The target is an Ssb-like OB-fold protein from a Thorarchaeota archaeon, a member of a family known for binding single-stranded DNA. The binder is a 118-residue nanobody.

Target: MSSQSETNVTTIAKLQPTDSYYNIRFVVMDKGDSRIVRIRPSDRKALVCDVTVADETASIRLTLWNDDVDFIETGRAYALTGGRVGLYDESMFLTRGRGGAFRQIDEDLVPCSDPDMSRPFAWKQVRSRKRSERGTPLTGHRTGEMRGYSRRKGF

Starting nanobody: QVQLVESGGGLVQPGGSLRLSCVASGFTVSEYRMNWFRQAPGKEREFVAGVIRRPGRTYYADSVKGRFTVSRDDAKNTVYLQMNSLKPEDTGVYYCKRIGSSYSPDLWGQGTQVTVSS

Structure prediction before any mutation:
């Protein structure tokens, strides 16, 4: 029996906004302010916080929910098993997902912030085509508000 | 006894430079991931820059990239933060941190104040 789940690590630069599950390792670079949002239709409250995480290949925004917000600390390295990638306004974001798990690791992982895989349209740039980033995109520049957390996004 | 002691903070005008030092005692800095954090009044501590264990590659928060440089002098058991092109938003208490492992706890220094104002 192979240890495929232990060796099946995807680098951040290779993430795609698909229904795939990803095993990822990263350092937490930056942690935004947490805030409480209401989840519809139940109107339950949830704590949410966006962080920037990076591995040796790239960075991506990670959305943390509830107990994960306190568990994930800036400057530490973690492994995420069963992670999911969504799209919001053409920007990728990573989540733990219901079945996923975070684990602190002691690995000498050197984070690299470039490229930023959460930059709008970055998921179309996996092969480094410069011309595909011409000009300002007509949509997707303003992802700012967190109103979408009461519903699933990235379908 | 293990400790980290920061120094080099002070008052500086916008556009100025400062060099912070973090001297470690009781352990070898090159054996740990070492980070710099800062805290503005009323805000949470935020990551600034870090250096991994030997061979000591460095990494930075986006807000300081290109302006700050972290380095390590293994002979002096010291981590440095060179801060250039300082801005008022860089004001805060700067902390050096040893990142713990399964066998070693985190360790914070006492902090050194950096004030950037005209």
């Amino acid at each position: 029996m192979s240890s495929q789940s232990e060796t099946n690590v995807t680098t951040i630069a290779k993430l795609q906004p698909t229904d795939s599950y990803y095993n990822i390792r990263f350092v937490v670079m930056d942690k935004g302010d947490s805030r409480i949002v209401r989840i519809r239709p139940s109107d339950r409250k949830a704590l949410v916080c966006d962080v920037t995480v990076a591995d040796e290949t790239a960075s991506i925004r990670l959305t943390l929910w509830n107990d994960d917000v306190d568990f994930i600390e800036t400057g530490r390295a973690y492994a995420l098993t069963g992670g999911r990638v969504g799209l919001y306004d053409e920007s990728m974001f990573l989540t733990r997902g219901r079945g996923g798990a975070f684990r602190q690791i002691d690995e000498d992982l050197v984070p690299c912030s470039d490229p930023d895989m959460s930059r709008p349209f970055a998921w179309k740039q996996v092969r480094s085509r410069k011309r595909s980033e011409r000009g300002t995109p007509l949509t997707g520049h303003r992802t700012g508000e967190m109103r979408g957390y009461s519903r699933r996004k990235g379908f | 006894q293990v400790q980290l002691v920061e120094s080099g903070g002070g008052l500086v005008q916008p556009g100025g430079s400062l060099r912070l030092s973090c001297v470690a005692s009781g352990f070898t800095v090159s054996e740990y991931r070492m980070n710099w954090f800062r805290q503005a009044p009323g805000k949470e501590r935020e990551f600034v820059a870090g250096v991994i264990r030997r061979p000591g590659r460095t990494y930075y928060a986006d807000s300081v990239k290109g302006r700050f440089t972290v380095s390590r002098d293994d002979a002096k058991n010291t981590v440095y933060l060179q801060m250039n092109s300082l801005k008022p938003e860089d004001t805060g208490v700067y902390y050096c941190k040893r990142i713990g492992s399964s066998y070693s706890p985190d360790l914070w220094g006492q902090g050194t104040q950096v004030t950037v104002s005209s």

The site on the target combines strand residues, including Met29, Gly75, Arg76 and Gln104, with loop residues, including Glu56, Glu73, Thr74 and the acidic-then-hydrophobic stretch from Asp106 to Pro111. Numbering is sequential along each chain, not by an antibody scheme.

All structures and binding outcomes here are computed, not measured. Each mutant is built from the running best, initially the starting nanobody, and compared with it. Mutations always refer to the binder.

Problem: What does Y59W/D106V do?

Solution: Predicted affinity is far lower, and the mutant has no reliable pose. In the starting design, Tyr59 in CDR2 rests against the target's Met29 and Pro111, while Asp106 in CDR3 forms a salt bridge with the target's Arg76. Valine cannot pair with that charge and tryptophan may crowd the surface, so either could be responsible.

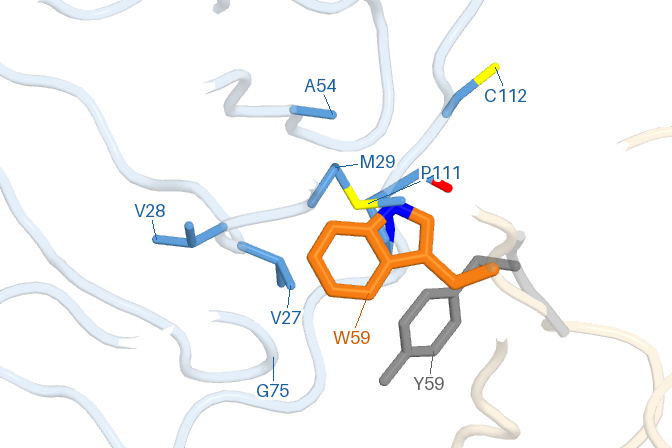
Y59W laid onto the earlier pose near target Met29 and Pro111, with the old side chain gray, the new one orange and the target's residues blue. The close-ups each come from a single predicted structure, whose polar contacts are dashed; a bond that most other predictions lack is treated as absent in the text.

Problem: How does R53H/K97P fare?

Solution: It is a much poorer predicted binder, with no dependable placement on the target. Arg53 in CDR2 had a salt bridge to target Asp108 and a hydrogen bond to the backbone of target Asp106. Histidine is shorter and mostly neutral. Replacing Lys97 removes a positive charge near target Arg76, but proline may distort the base of CDR3.

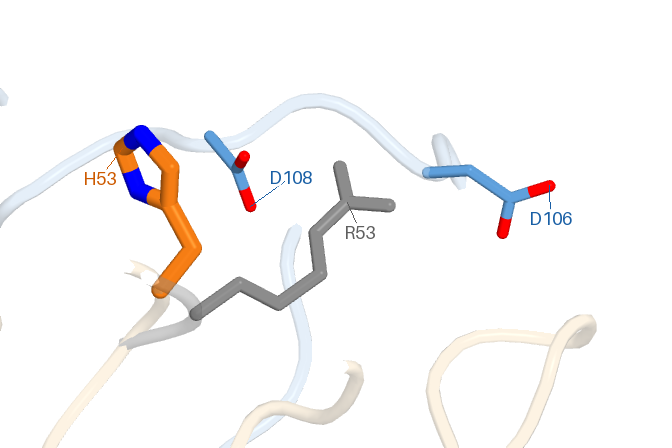
R53H overlaid on the earlier pose beside target Asp106 and Asp108.

Problem: What happens with G100S/S101N in CDR3?

Solution: This pair is predicted to boost binding and becomes the running best. Gly100 only grazed the target's Arg76 and Gln104. Ser100 hydrogen-bonds to both, and its backbone also bonds to Gln104. Asn101 lies more closely against target Asp106 than serine did. The new hydroxyl, well suited to these polar neighbors, is a likely contributor, though the mutations are not tested separately.

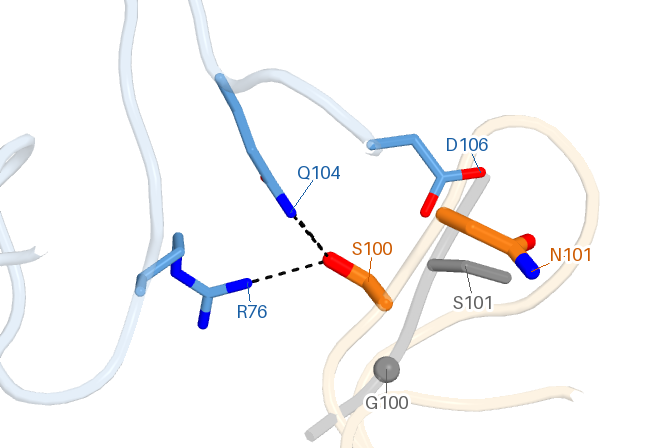
G100S/S101N with target Arg76, Gln104 and Asp106.

Problem: Where does N35H/I52L land?

Solution: It comes out far behind in the prediction, and its pose is uncertain. Asn35 in CDR1 had hydrogen-bonded to the backbone of target Gly75, and Ile52 in CDR2 had packed against target Asp108 and Val110. A ring may not fit where the amide sat, and leucine's different branching could also disturb the fit.

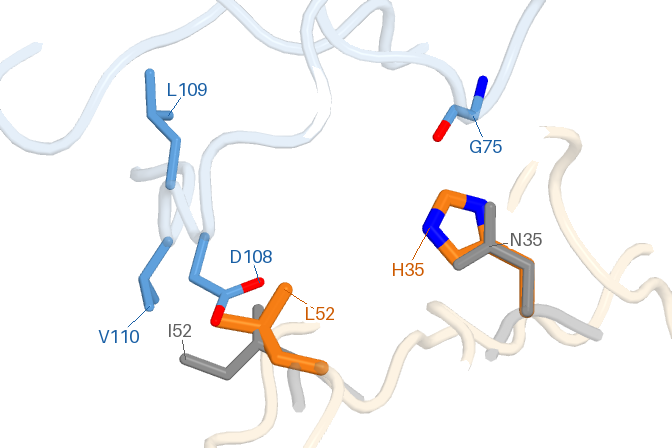
N35H/I52L near target Gly75, Asp108 and Val110.

Problem: What is the effect of E31S in CDR1?

Solution: Predicted affinity is about the same, so the running best stands. Neither glutamate nor serine keeps a steady contact with the target here. Elsewhere, the backbones of binder Arg53 and Arg54 gain hydrogen bonds to target Asp108, and binder Tyr59 meets target Val27, without a clear net benefit.

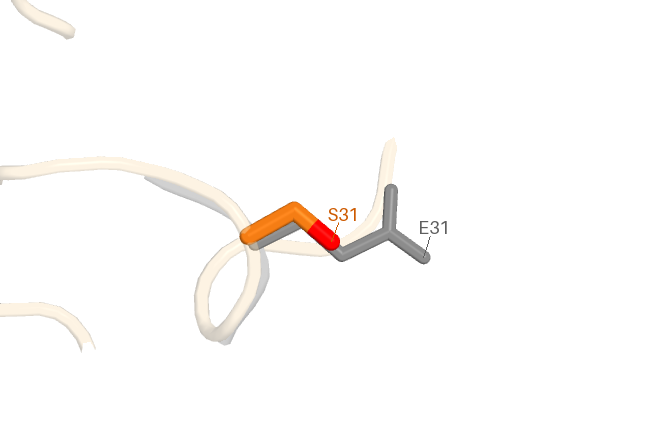
E31S, with no target residue close enough to draw.

Problem: How does R33I/R57M compare?

Solution: The mutant is predicted to bind far more weakly and yields no trustworthy pose. Arg33 in CDR1 had hydrogen-bonded to the backbone of target Glu107 and Leu109, which isoleucine's side chain cannot do. Arg57 in CDR2 had leaned on target Val110. Methionine could plausibly do likewise, but the pair also removes positive charge facing an acidic loop.

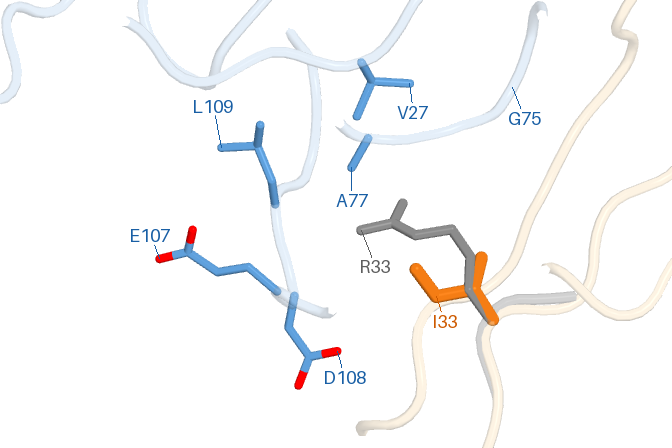
R33I laid onto the earlier pose near target Glu107 and Leu109.

Problem: What comes of N101L/S102N in CDR3?

Solution: These mutations are predicted to diminish binding. Leu101 still packs against target Asp106, while Asn102 loses serine's faint contact with it. Nearby, binder Ser100 gives up its side-chain hydrogen bonds to target Arg76 and Gln104. Its backbone now bonds to Arg76, and binder Ile99 packs there too, but the exchange appears to be a poor one.

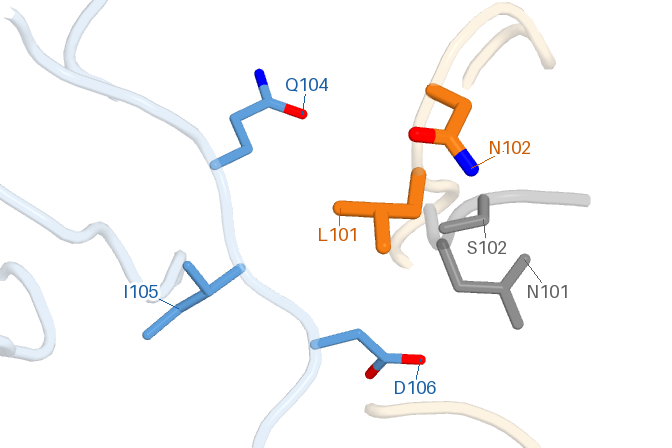
N101L/S102N beside target Gln104 and Asp106.

Problem: What does I52V do?

Solution: It makes a better predicted binder and is carried forward. Valine touches the same target residues as isoleucine, Asp108 and Val110. The backbone of binder Arg53 gains a hydrogen bond to Asp108, while binder Asn101 eases away from target Asp106. A smaller side chain may let CDR2 settle better, although that same bond brought no clear gain with E31S.

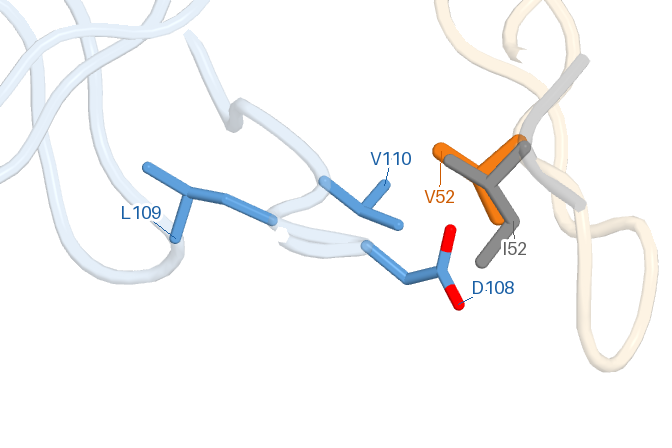
I52V against target Asp108 and Val110.

Problem: How does S100G/N101Q perform?

Solution: It falls behind in the prediction. Gly100 keeps the backbone hydrogen bond to target Gln104 but has no hydroxyl to offer Arg76 or Gln104. Gln101 packs against target Asp106, which asparagine now only brushed, yet the mutant still loses ground. This again suggests that the serine's bonds matter more than packing at position 101.

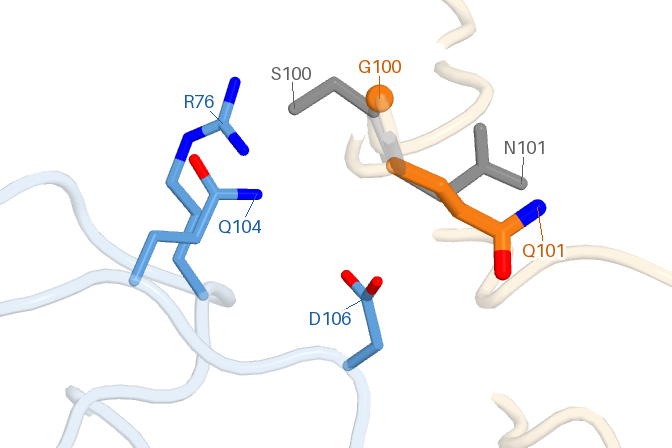
S100G/N101Q with target Arg76, Gln104 and Asp106.

Problem: What follows from R53Y/I99L?

Solution: Predicted affinity is much lower. Tyr53 retains the hydrogen bond to the backbone of target Asp106 and the packing on Asp108, but loses the salt bridge and backbone bond to Asp108. Leu99 in CDR3 lies against target Arg76 as isoleucine did, and binder Arg57 gains a salt bridge to target Glu56. A bulky neutral ring may suit the acidic loop poorly, though I99L could share the blame.

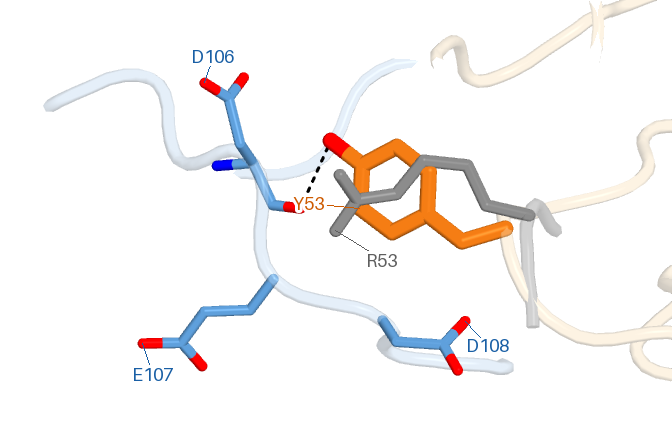
R53Y beside target Asp106, Glu107 and Asp108.

Problem: How does N35Q/Y59R turn out?

Solution: It is a far poorer predicted binder that finds no convincing pose. Asn35 had nestled against target Gly75 and bonded to its backbone, and glutamine may be too long for that spot. Arg59 replaces an aromatic ring on target Pro111 with a flexible, charged chain. Both positions have now featured in large losses twice, though never alone.

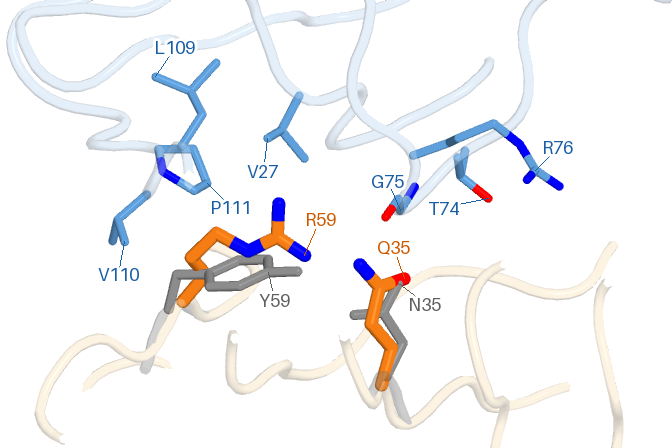
N35Q/Y59R overlaid on the earlier pose near target Gly75 and Pro111.

Problem: What happens with R53G/R57K in CDR2?

Solution: This mutant comes out far ahead in the prediction and becomes the running best. Gly53 abandons arginine's salt bridge and hydrogen bonds, keeping only a faint contact with target Asp108. Lys57 rests on target Val110 as arginine did. Binder Ser102 gains side-chain and backbone hydrogen bonds to target Asp106, while binder Val52 leaves Val110 and binder Lys97 loses a salt bridge to target Glu73.

The contacts alone do not explain so large a gain. Glycine may relieve crowding or strain in CDR2, but its effect is not separated from the lysine's.

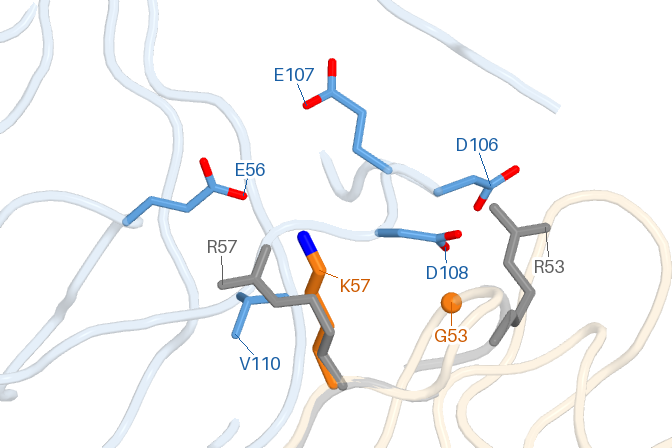
R53G/R57K with target Glu56, Asp106, Asp108 and Val110.

Problem: What is the result of R33N?

Solution: Predicted affinity is far lower, and no reliable pose emerges. This single mutation isolates Arg33 and its hydrogen bonds to the backbone of target Glu107 and Leu109. Asparagine can donate hydrogen bonds but, like isoleucine, is shorter and uncharged. The position probably needs arginine's reach, its charge or both.

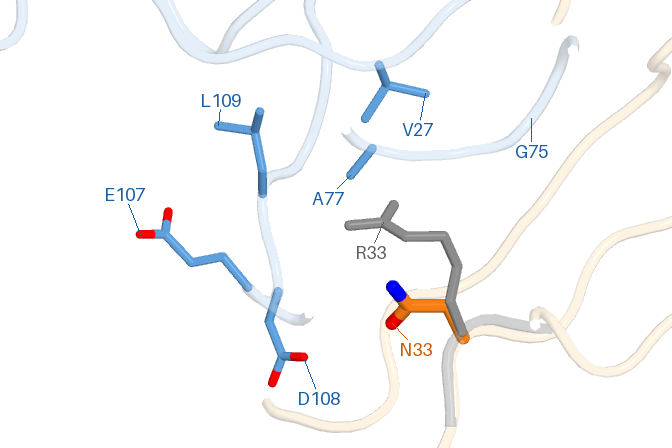
R33N laid onto the earlier pose near target Glu107 and Leu109.

Problem: Where does K57R/Y103S land?

Solution: It is a better predicted binder and takes over as the running best. Arg57 keeps the packing on target Val110 and adds a salt bridge to Glu56. Position 103 in CDR3 has no steady target contact before or after. Binder Lys97 regains its salt bridge to target Glu73, while Ser102 loses its side-chain bond to target Asp106. The added charge pairs may explain the gain, though Y103S could act through loop shape.

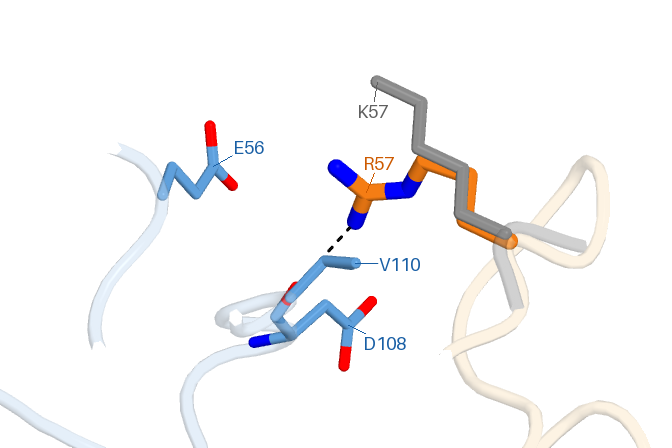
K57R with target Glu56, Asp108 and Val110.

Problem: What does G53N/D106N do?

Solution: The pair is predicted to diminish binding sharply, leaving the pose undetermined. Asn53 restores a side chain where glycine only skimmed target Asp108. Neutralizing the binder's Asp106 removes a like charge near target Glu73, but also rules out its salt bridge with target Arg76. Either the added bulk or the lost charge could account for the drop.

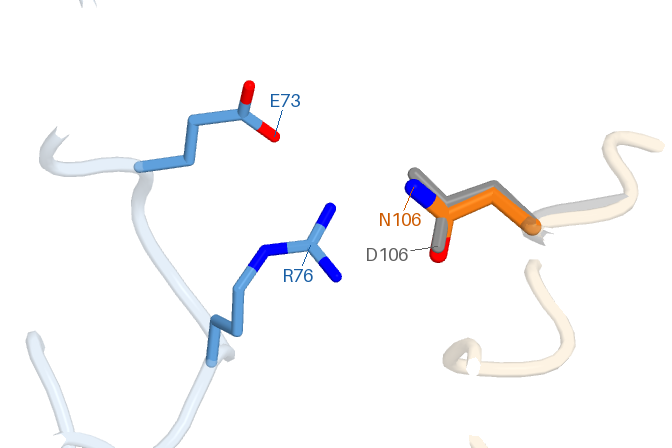
D106N overlaid on the earlier pose near target Glu73 and Arg76.

The best design overall is the one reached with K57R/Y103S. It differs from the start by I52V/R53G/G100S/S101N/Y103S, is a far better predicted binder, and has a confidently modeled interface.

Final nanobody: QVQLVESGGGLVQPGGSLRLSCVASGFTVSEYRMNWFRQAPGKEREFVAGVVGRPGRTYYADSVKGRFTVSRDDAKNTVYLQMNSLKPEDTGVYYCKRISNSSSPDLWGQGTQVTVSS

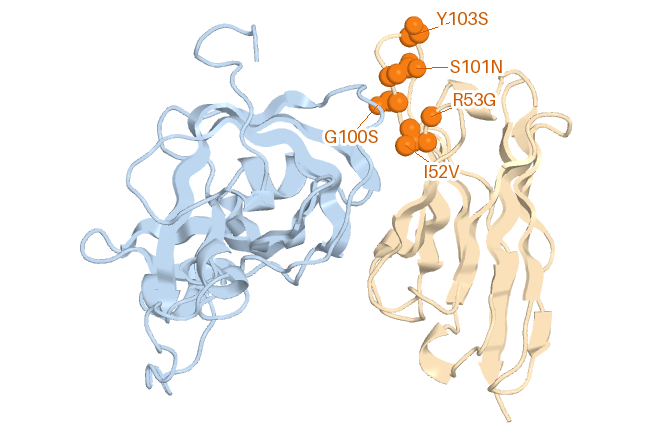
The final complex, with the target pale blue, the binder pale orange and the side chains that differ from the start as orange spheres.

Against this target, the predictions favor a binder that hydrogen-bonds to exposed backbone. The long, positive Arg33 reaches target Glu107 and Leu109, and the compact amide of Asn35 meets target Gly75. Around the target's Arg76 and Gln104, they favor a small hydroxyl at binder position 100, with Ile99 packing alongside.

Charges are matched as well: binder Asp106 with target Arg76, binder Lys97 with target Glu73, and binder Arg57 with target Glu56. Aromatic rings supply packing, with binder Tyr59 on target Val110 and Pro111, Phe47 on Met29 and Gly75, and Phe37 on Thr74, although the two framework phenylalanines are never varied. Beside target Asp108, the predictions favor small residues, valine at binder position 52 and glycine at 53.

The clearest thing to avoid is replacing Arg33 with a shorter, neutral residue. Evidence from paired mutations also argues against enlarging Asn35, swapping out Tyr59, neutralizing the binder's Asp106, putting proline at 97 or a ring at 53, and losing the Ser100 hydroxyl.